Designing a minibinder against Dickeya YcfL

YcfL from Dickeya is an outer membrane lipoprotein belonging to a salvage cluster. The site considered here combines an exposed strand, a tyrosine-bearing sheet surface, and loops that offer both backbone groups and hydrophobic side chains.

Target sequence: MRLFALSLIGLMLAGCSKTASLAINPAQTRVLDASVVAAGITVSEPAWRSTPTGQQVSARIHNASAHPVTVSCRFYWYDQQGLEVMPVSPVQTVVVPAYAEVDVTASRVAPSARQVRLYLFL

Starting binder, 82 residues: DDDDEPVVVVRTPADFRRFSRNYVRLIDRAEALVEAAGDAEMLALARALREMHRSGRSGSHGHREFHELFRQFQRRLRRLLQ

Co-folded model of the target and the binder:
Amino acid sequence: MRLFALSLIGLMLAGCSKTASLAINPAQTRVLDASVVAAGITVSEPAWRSTPTGQQVSARIHNASAHPVTVSCRFYWYDQQGLEVMPVSPVQTVVVPAYAEVDVTASRVAPSARQVRLYLFL
Amino acid sequence: DDDDEPVVVVRTPADFRRFSRNYVRLIDRAEALVEAAGDAEMLALARALREMHRSGRSGSHGHREFHELFRQFQRRLRRLLQ
Repeated sequence: MRLFALSLIGLMLAGCSKTASLAINPAQTRVLDASVVAAGITVSEPAWRSTPTGQQVSARIHNASAHPVTVSCRFYWYDQQGLEVMPVSPVQTVVVPAYAEVDVTASRVAPSARQVRLYLFL
Repeated sequence: DDDDEPVVVVRTPADFRRFSRNYVRLIDRAEALVEAAGDAEMLALARALREMHRSGRSGSHGHREFHELFRQFQRRLRRLLQ
């Protein structure tokens, strides 16, 4: 009797973790407007790092063109279930010089933020 | 599969449908809860999001508009799930 109960609990936990898949694919960390790519802009995968004040993410924006490009970006945060975590990080606007790179960062908005997406637009 | 691409660039209607597919799956799974809640704004958001997905919207603002509307839907959904 006890062995069957433990087996049932194990099955429920495994089923819940897999079947509770979220609408947001956690592997899709970056979304770029077509205009961003056309301007010669790419961006690295956001990297998590610990700082004395908490967790943050950073990403490197690269400009492969011969012109400076002004890029807007925004970090969105999600919990383990893929639901958005508030507050929303502000829009950042940076000028990426020709053939150069600029880093953008954002601090984790809450302890429940487990996933991040970085959106780039012009 | 294409759902696992780490970088999404939305150029064509097919790209947009691939981008938006998992969002609509969430809306579909939440359908009964949204209807039971009777939240007219959530129902309108769900309808708009499904139409954008079905039509394969593209252009400079299409996926950003979709994502903003989905954020509104998801925030309301979070209240229902609390």

At the start, binder Pro6 and Val8 pair with the target backbone between Thr29 and Leu32. The binder's first helix meets target Ile24 and Val31, while its third helix reaches target Tyr76, Tyr119 and the loop carrying Leu83 and Glu84. Structures and outcomes alike are computed, not measured: each effect comes from comparing predicted interfaces. Every candidate is made from, and compared with, the best design so far, called the parent.

1. Arg11Tyr + Gln74Val is estimated to diminish binding. In the parent, loop residue Arg11 rests against target Ala34, and Gln74, in the third helix, hydrogen-bonds to the backbone of target Gly82 and Glu84. A valine side chain cannot make such bonds, but the candidate's pose is too uncertain to blame either mutation.

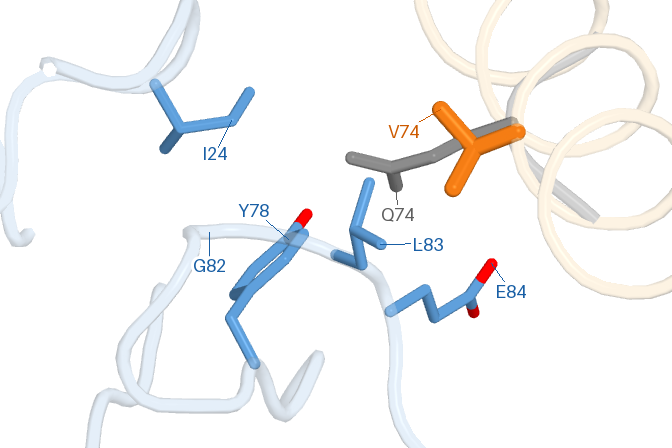
Gln74Val laid onto the parent's pose near target Ile24, Tyr78, Gly82, Leu83 and Glu84, with the old side chain gray, the new one orange and target residues blue. Only one of the repeated predictions is pictured each time, with dashes for its possible hydrogen bonds; some don't hold up in repeat predictions, and the text doesn't count them.

2. Asp3Ser + Val9Gln: little or no change in predicted binding. The binder's opening loop loses its backbone hydrogen bond to target Asn25, while Gln9 on the strand lies against target Val37 as valine did. This suggests that the loop contact is dispensable.

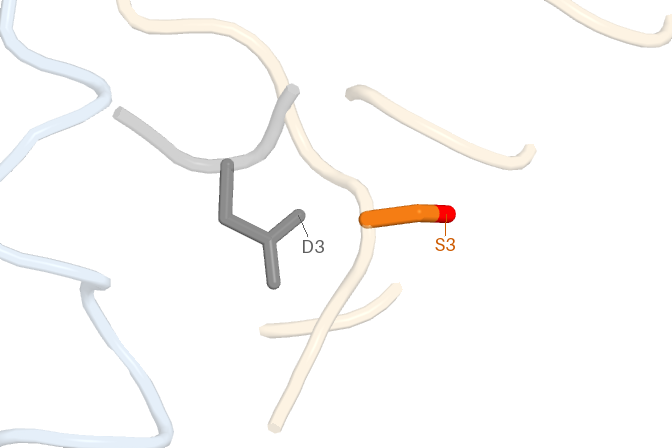
Asp3Ser, with the parent laid onto the new pose and no target residue near enough to draw.

3. The predicted affinity of Arg11Leu + Gln74Tyr, set against the parent, comes out about even. Tyr74 gives up glutamine's hydrogen bonds and only grazes target Leu83. The binder shifts, bringing Leu11 against target Val31 and trading the backbone pairing at Pro6 for pairing between Val9 and target Leu32. Gains and losses may cancel.

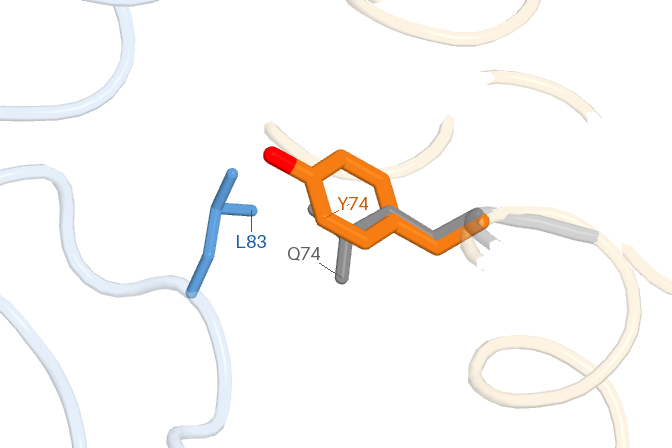
Gln74Tyr beside target Leu83, with the parent laid onto the new pose.

4. The modelled grip of Arg75Phe on the target neither tightens nor loosens appreciably. Neither side chain makes a lasting target contact from this third-helix position, which probably explains why exchanging a charge for a ring matters so little.

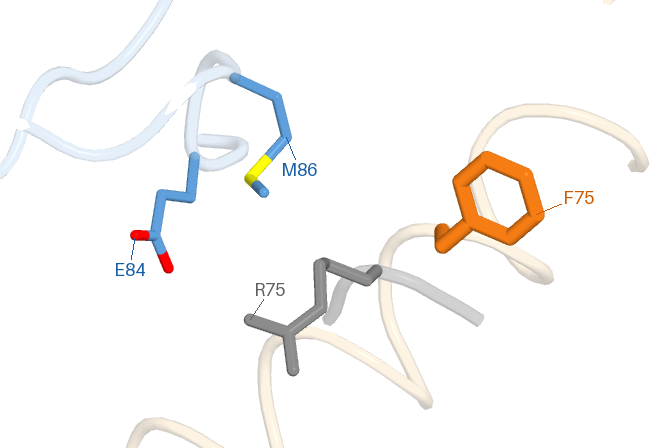
Arg75Phe with target Glu84 and Met86.

5. Consider Pro6Arg, which is predicted to leave binding much as it is. This loop residue bonds to target Thr29 and Arg30 backbone to backbone, and arginine preserves that pairing. The bond from binder Asp3 to target Asn25 again disappears without evident cost.

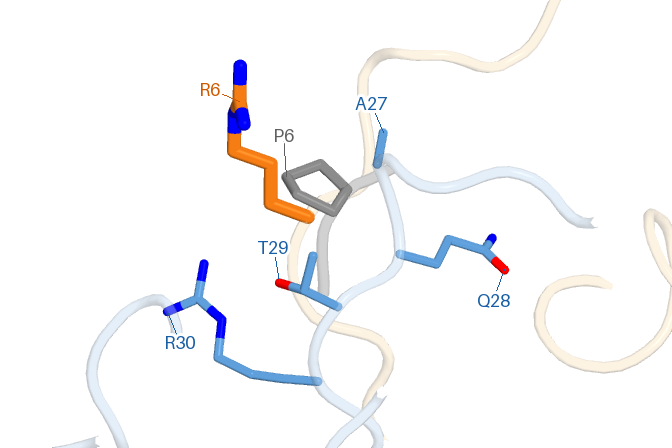
Pro6Arg alongside target Ala27, Gln28, Thr29 and Arg30.

6. Phe19Tyr is estimated to leave binding about unchanged. The ring, on the first helix, keeps its contact with target Val31 and adds one with target Arg117. However, the pose shifts, and hydrogen bonds from binder Tyr23 to target Tyr119 and from binder Arg29 to target Ser21 are lost, perhaps offsetting the gain. The starting design remains the parent.

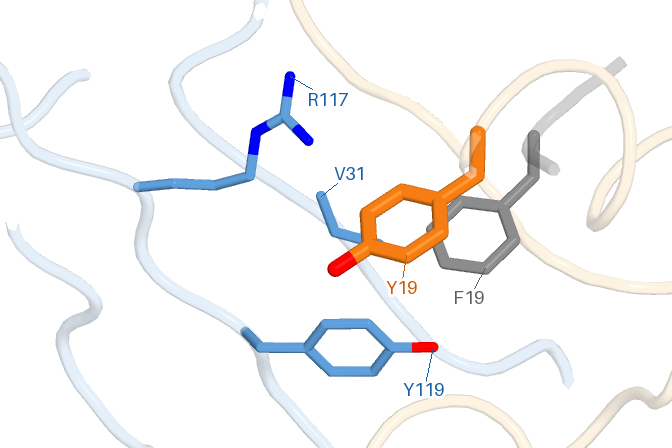
Phe19Tyr with target Val31, Arg117 and Tyr119.

7. Val10Leu + Leu26Phe: a far better predicted binder. On the strand, Val10 only brushed target Leu32 and Ala34, whereas Leu10 sits against target Val31 and pairs with the backbone of target Leu32. On the first helix, Leu26 had no stable partner, whereas Phe26 reaches both target Ala23 and Leu83. The pose shifts, and binder Asn22 and Tyr23 gain bonds to the target backbone. The larger hydrophobic side chains plausibly fill unused space, although their separate shares are unknown. Both mutations are carried forward.

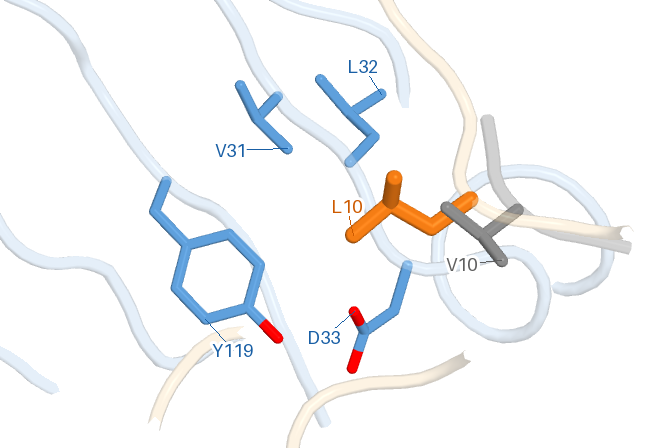
Val10Leu with target Val31, Leu32, Asp33 and Tyr119.

8. The predicted affinity of Tyr23Asn, set against the new parent, comes out ahead. Tyrosine at this first-helix position touched target Ala23 and Ile24 and hydrogen-bonded to target Tyr78 and Arg117. Asparagine surrenders these contacts, keeps the backbone pairing with target Ala23, and adds a side-chain bond to that residue's backbone. Binder Asn22 also gains a bond to the backbone of target Leu22. A small amide may let the helix settle more closely against this stretch. The candidate becomes the parent.

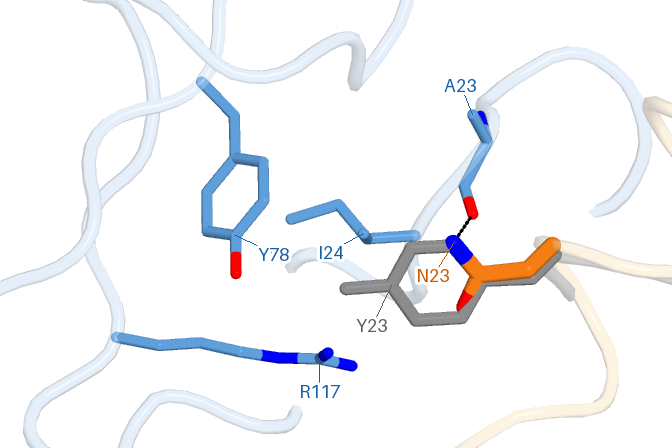
Tyr23Asn among target Ala23, Ile24, Tyr78 and Arg117.

9. The modelled grip of Val8Ile + His63Tyr loosens. Ile8 retains valine's strand contacts. Tyr63, in the third helix, lies against target Tyr76 and Tyr119 as histidine did and also reaches target Val31, while binder Ser60 loses touch with target Phe121. The larger ring may disturb the helix's seating, but this pair does not separate the two mutations.

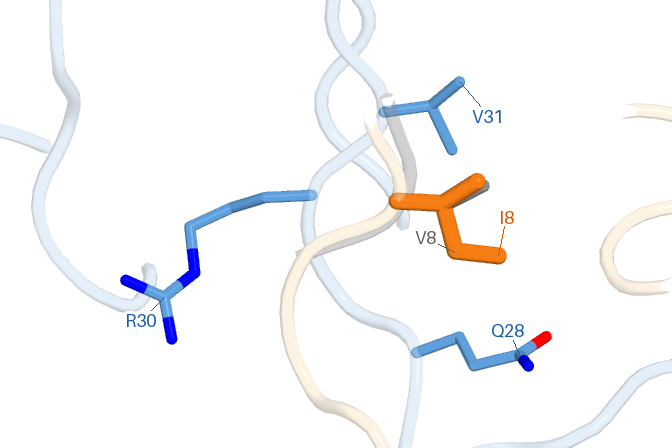
Val8Ile beside target Gln28, Arg30 and Val31.

10. Consider Gln74Asn, which is predicted to worsen binding greatly. Asparagine keeps the amide but is one methylene shorter. It still touches target Leu83, yet no longer hydrogen-bonds to the backbone of target Glu84, which binder Arg78 engages instead. Binder Asn22 also loses its bond to target Leu22. Glutamine's reach seems important in this parent, although candidate 3, with another mutation and a different pose, tolerated its loss.

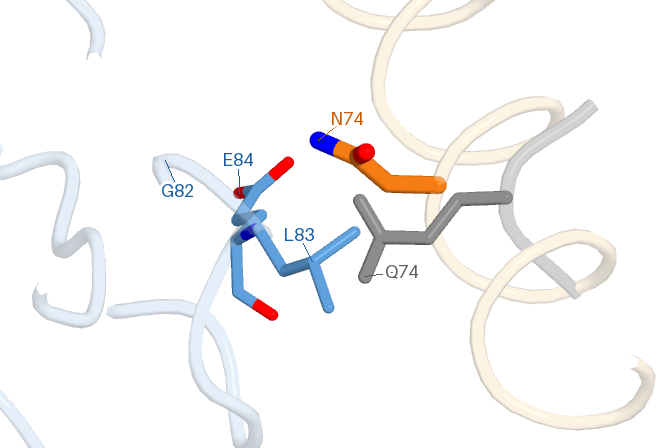
Gln74Asn with target Gly82, Leu83 and Glu84.

11. On the present parent, Phe19Tyr is estimated to diminish binding. Both rings lie against target Val31 and Arg117, so the contacts do not explain the decline. Unlike in candidate 6, phenylalanine already reaches target Arg117, so the hydroxyl may bring a cost with nothing to offset it.

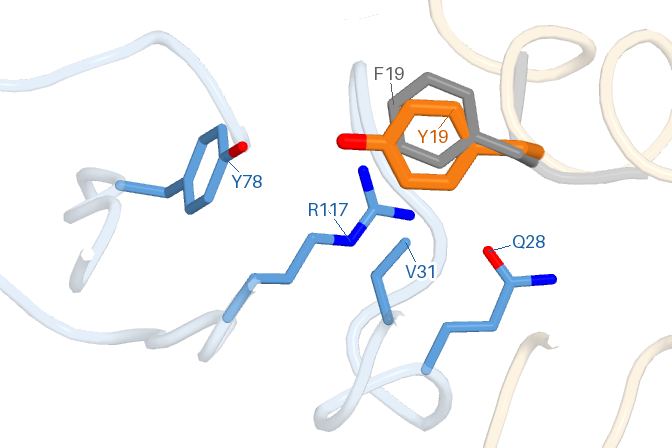
Phe19Tyr among target Gln28, Val31, Tyr78 and Arg117.

12. Val8Ile + Phe19Tyr: a worse predicted binder. Ile8 still touches target Gln28 and pairs with target Arg30 and Leu32, and Tyr19 keeps phenylalanine's partners. The outcome resembles that of Phe19Tyr alone, so isoleucine shows neither a rescue nor a clear added penalty.

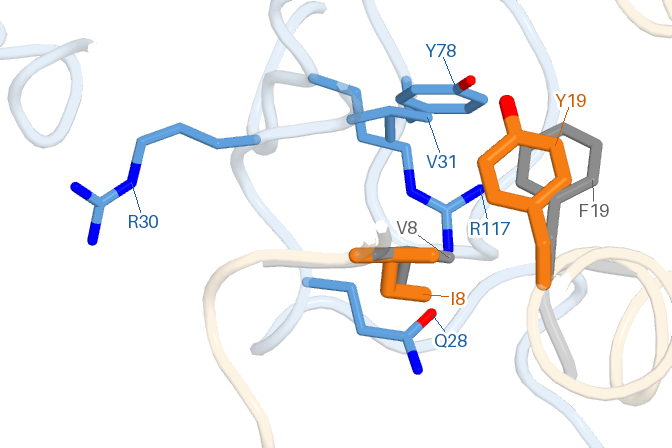
Val8Ile + Phe19Tyr with target Gln28, Arg30, Val31, Tyr78 and Arg117.

13. The predicted affinity of Asn22Gly comes out behind the parent's. From the first helix, Asn22 hydrogen-bonds to the backbone of target Thr19, Leu22 and Ile24. Glycine offers only a backbone bond to target Asn25, and neighbouring binder Asn23 loses its side-chain bond to target Ala23. The broken network is the likely cause, and glycine's flexibility may also weaken the helix.

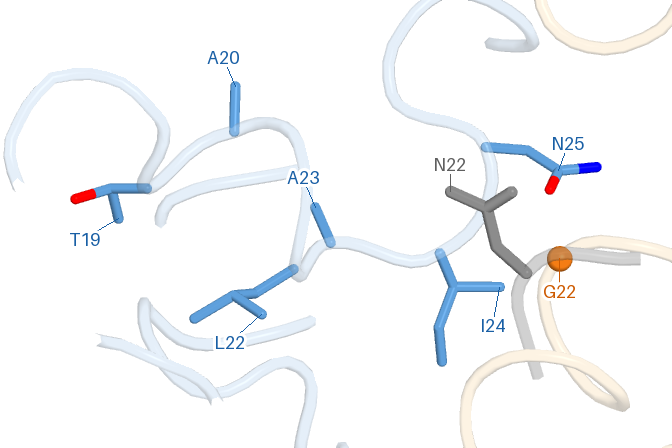
Asn22Gly with target Thr19, Ala20, Leu22, Ala23, Ile24 and Asn25.

14. The modelled grip of Phe19Tyr + His63Tyr loosens sharply. Tyr19 gains a hydrogen bond to target Arg117, but Tyr63 exchanges target Tyr76 for Val31, and binder Asn23 loses its backbone pairing with target Ala23. The decline exceeds that of Phe19Tyr alone, implicating His63Tyr in this combination. New hydrogen bonds do not guarantee a better design.

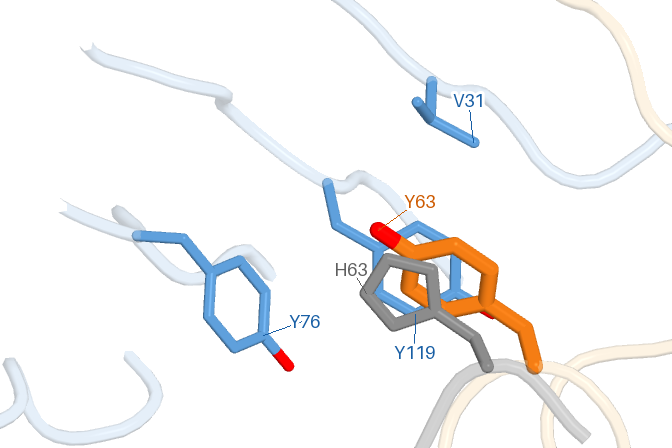
His63Tyr with target Val31, Tyr76 and Tyr119.

15. Consider Val8Ile + Asn22Gly, which is expected to worsen binding. Ile8 again preserves the strand contacts, while Gly22 scarcely reaches target Ile24 and Asn25. Target Ala23 loses both its side-chain bond from binder Asn23 and its contact with binder Phe26. Given candidate 13, the glycine could account for the result.

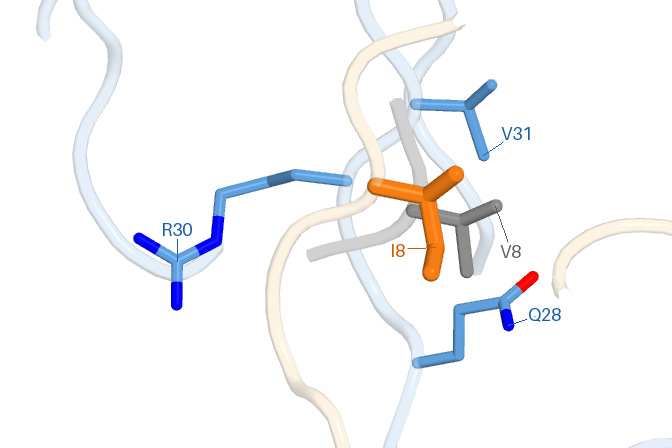
Val8Ile near target Gln28, Arg30 and Val31.

16. Asn22Gly + His63Tyr is estimated to diminish binding greatly. Gly22 makes no lasting contact, and binder Asn23 loses its hydrogen bonding to target Ala23 altogether. Tyr63 adds target Val31 to histidine's partners, yet the candidate fares worse than Asn22Gly alone. As in candidate 14, the bulkier ring appears to aggravate a first-helix mutation.

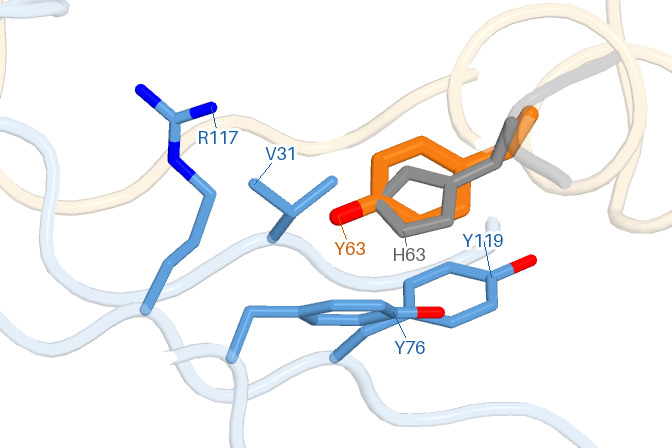
His63Tyr among target Val31, Tyr76, Arg117 and Tyr119.

The best design is candidate 8, which carries Val10Leu + Tyr23Asn + Leu26Phe. It is predicted to bind far better than the starting design, and its interface is modelled with confidence.

Final binder: DDDDEPVVVLRTPADFRRFSRNNVRFIDRAEALVEAAGDAEMLALARALREMHRSGRSGSHGHREFHELFRQFQRRLRRLLQ

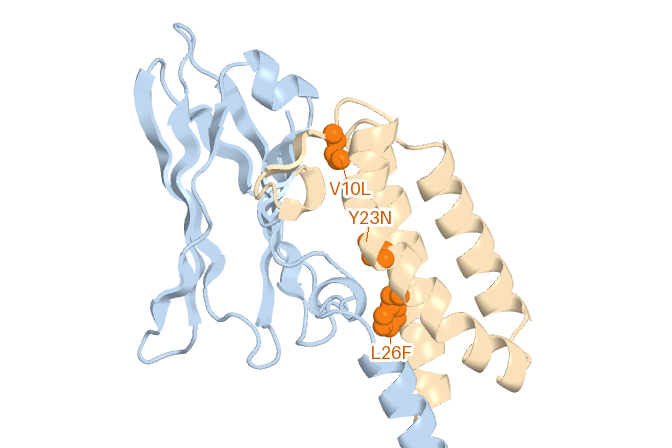
The final complex, with the target pale blue, the binder pale orange and the side chains that differ from the start as orange spheres.

The predictions favor a binder that satisfies YcfL's exposed backbone and covers the hydrophobic side chains beside it. Binder positions 6, 8 and 10 pair with the target backbone between Thr29 and Leu32. Leucine at position 10 and phenylalanine at 26, favored as a pair, cover target Val31, Ala23 and Leu83. Asparagines at 22 and 23 bond to the target backbone between Thr19 and Ile24, while position 74 calls for glutamine's longer amide to reach the backbone of target Glu84.

In this arrangement, the predictions also favor keeping binder Phe19 against target Val31 and Arg117, and binder His63 against target Tyr76 and Tyr119. They disfavor glycine at 22, asparagine at 74, tyrosine at 19 and, on the evidence of combinations only, tyrosine at 63. The mutations tried at positions 3, 6, 9 and 75 of the starting design make little predicted difference.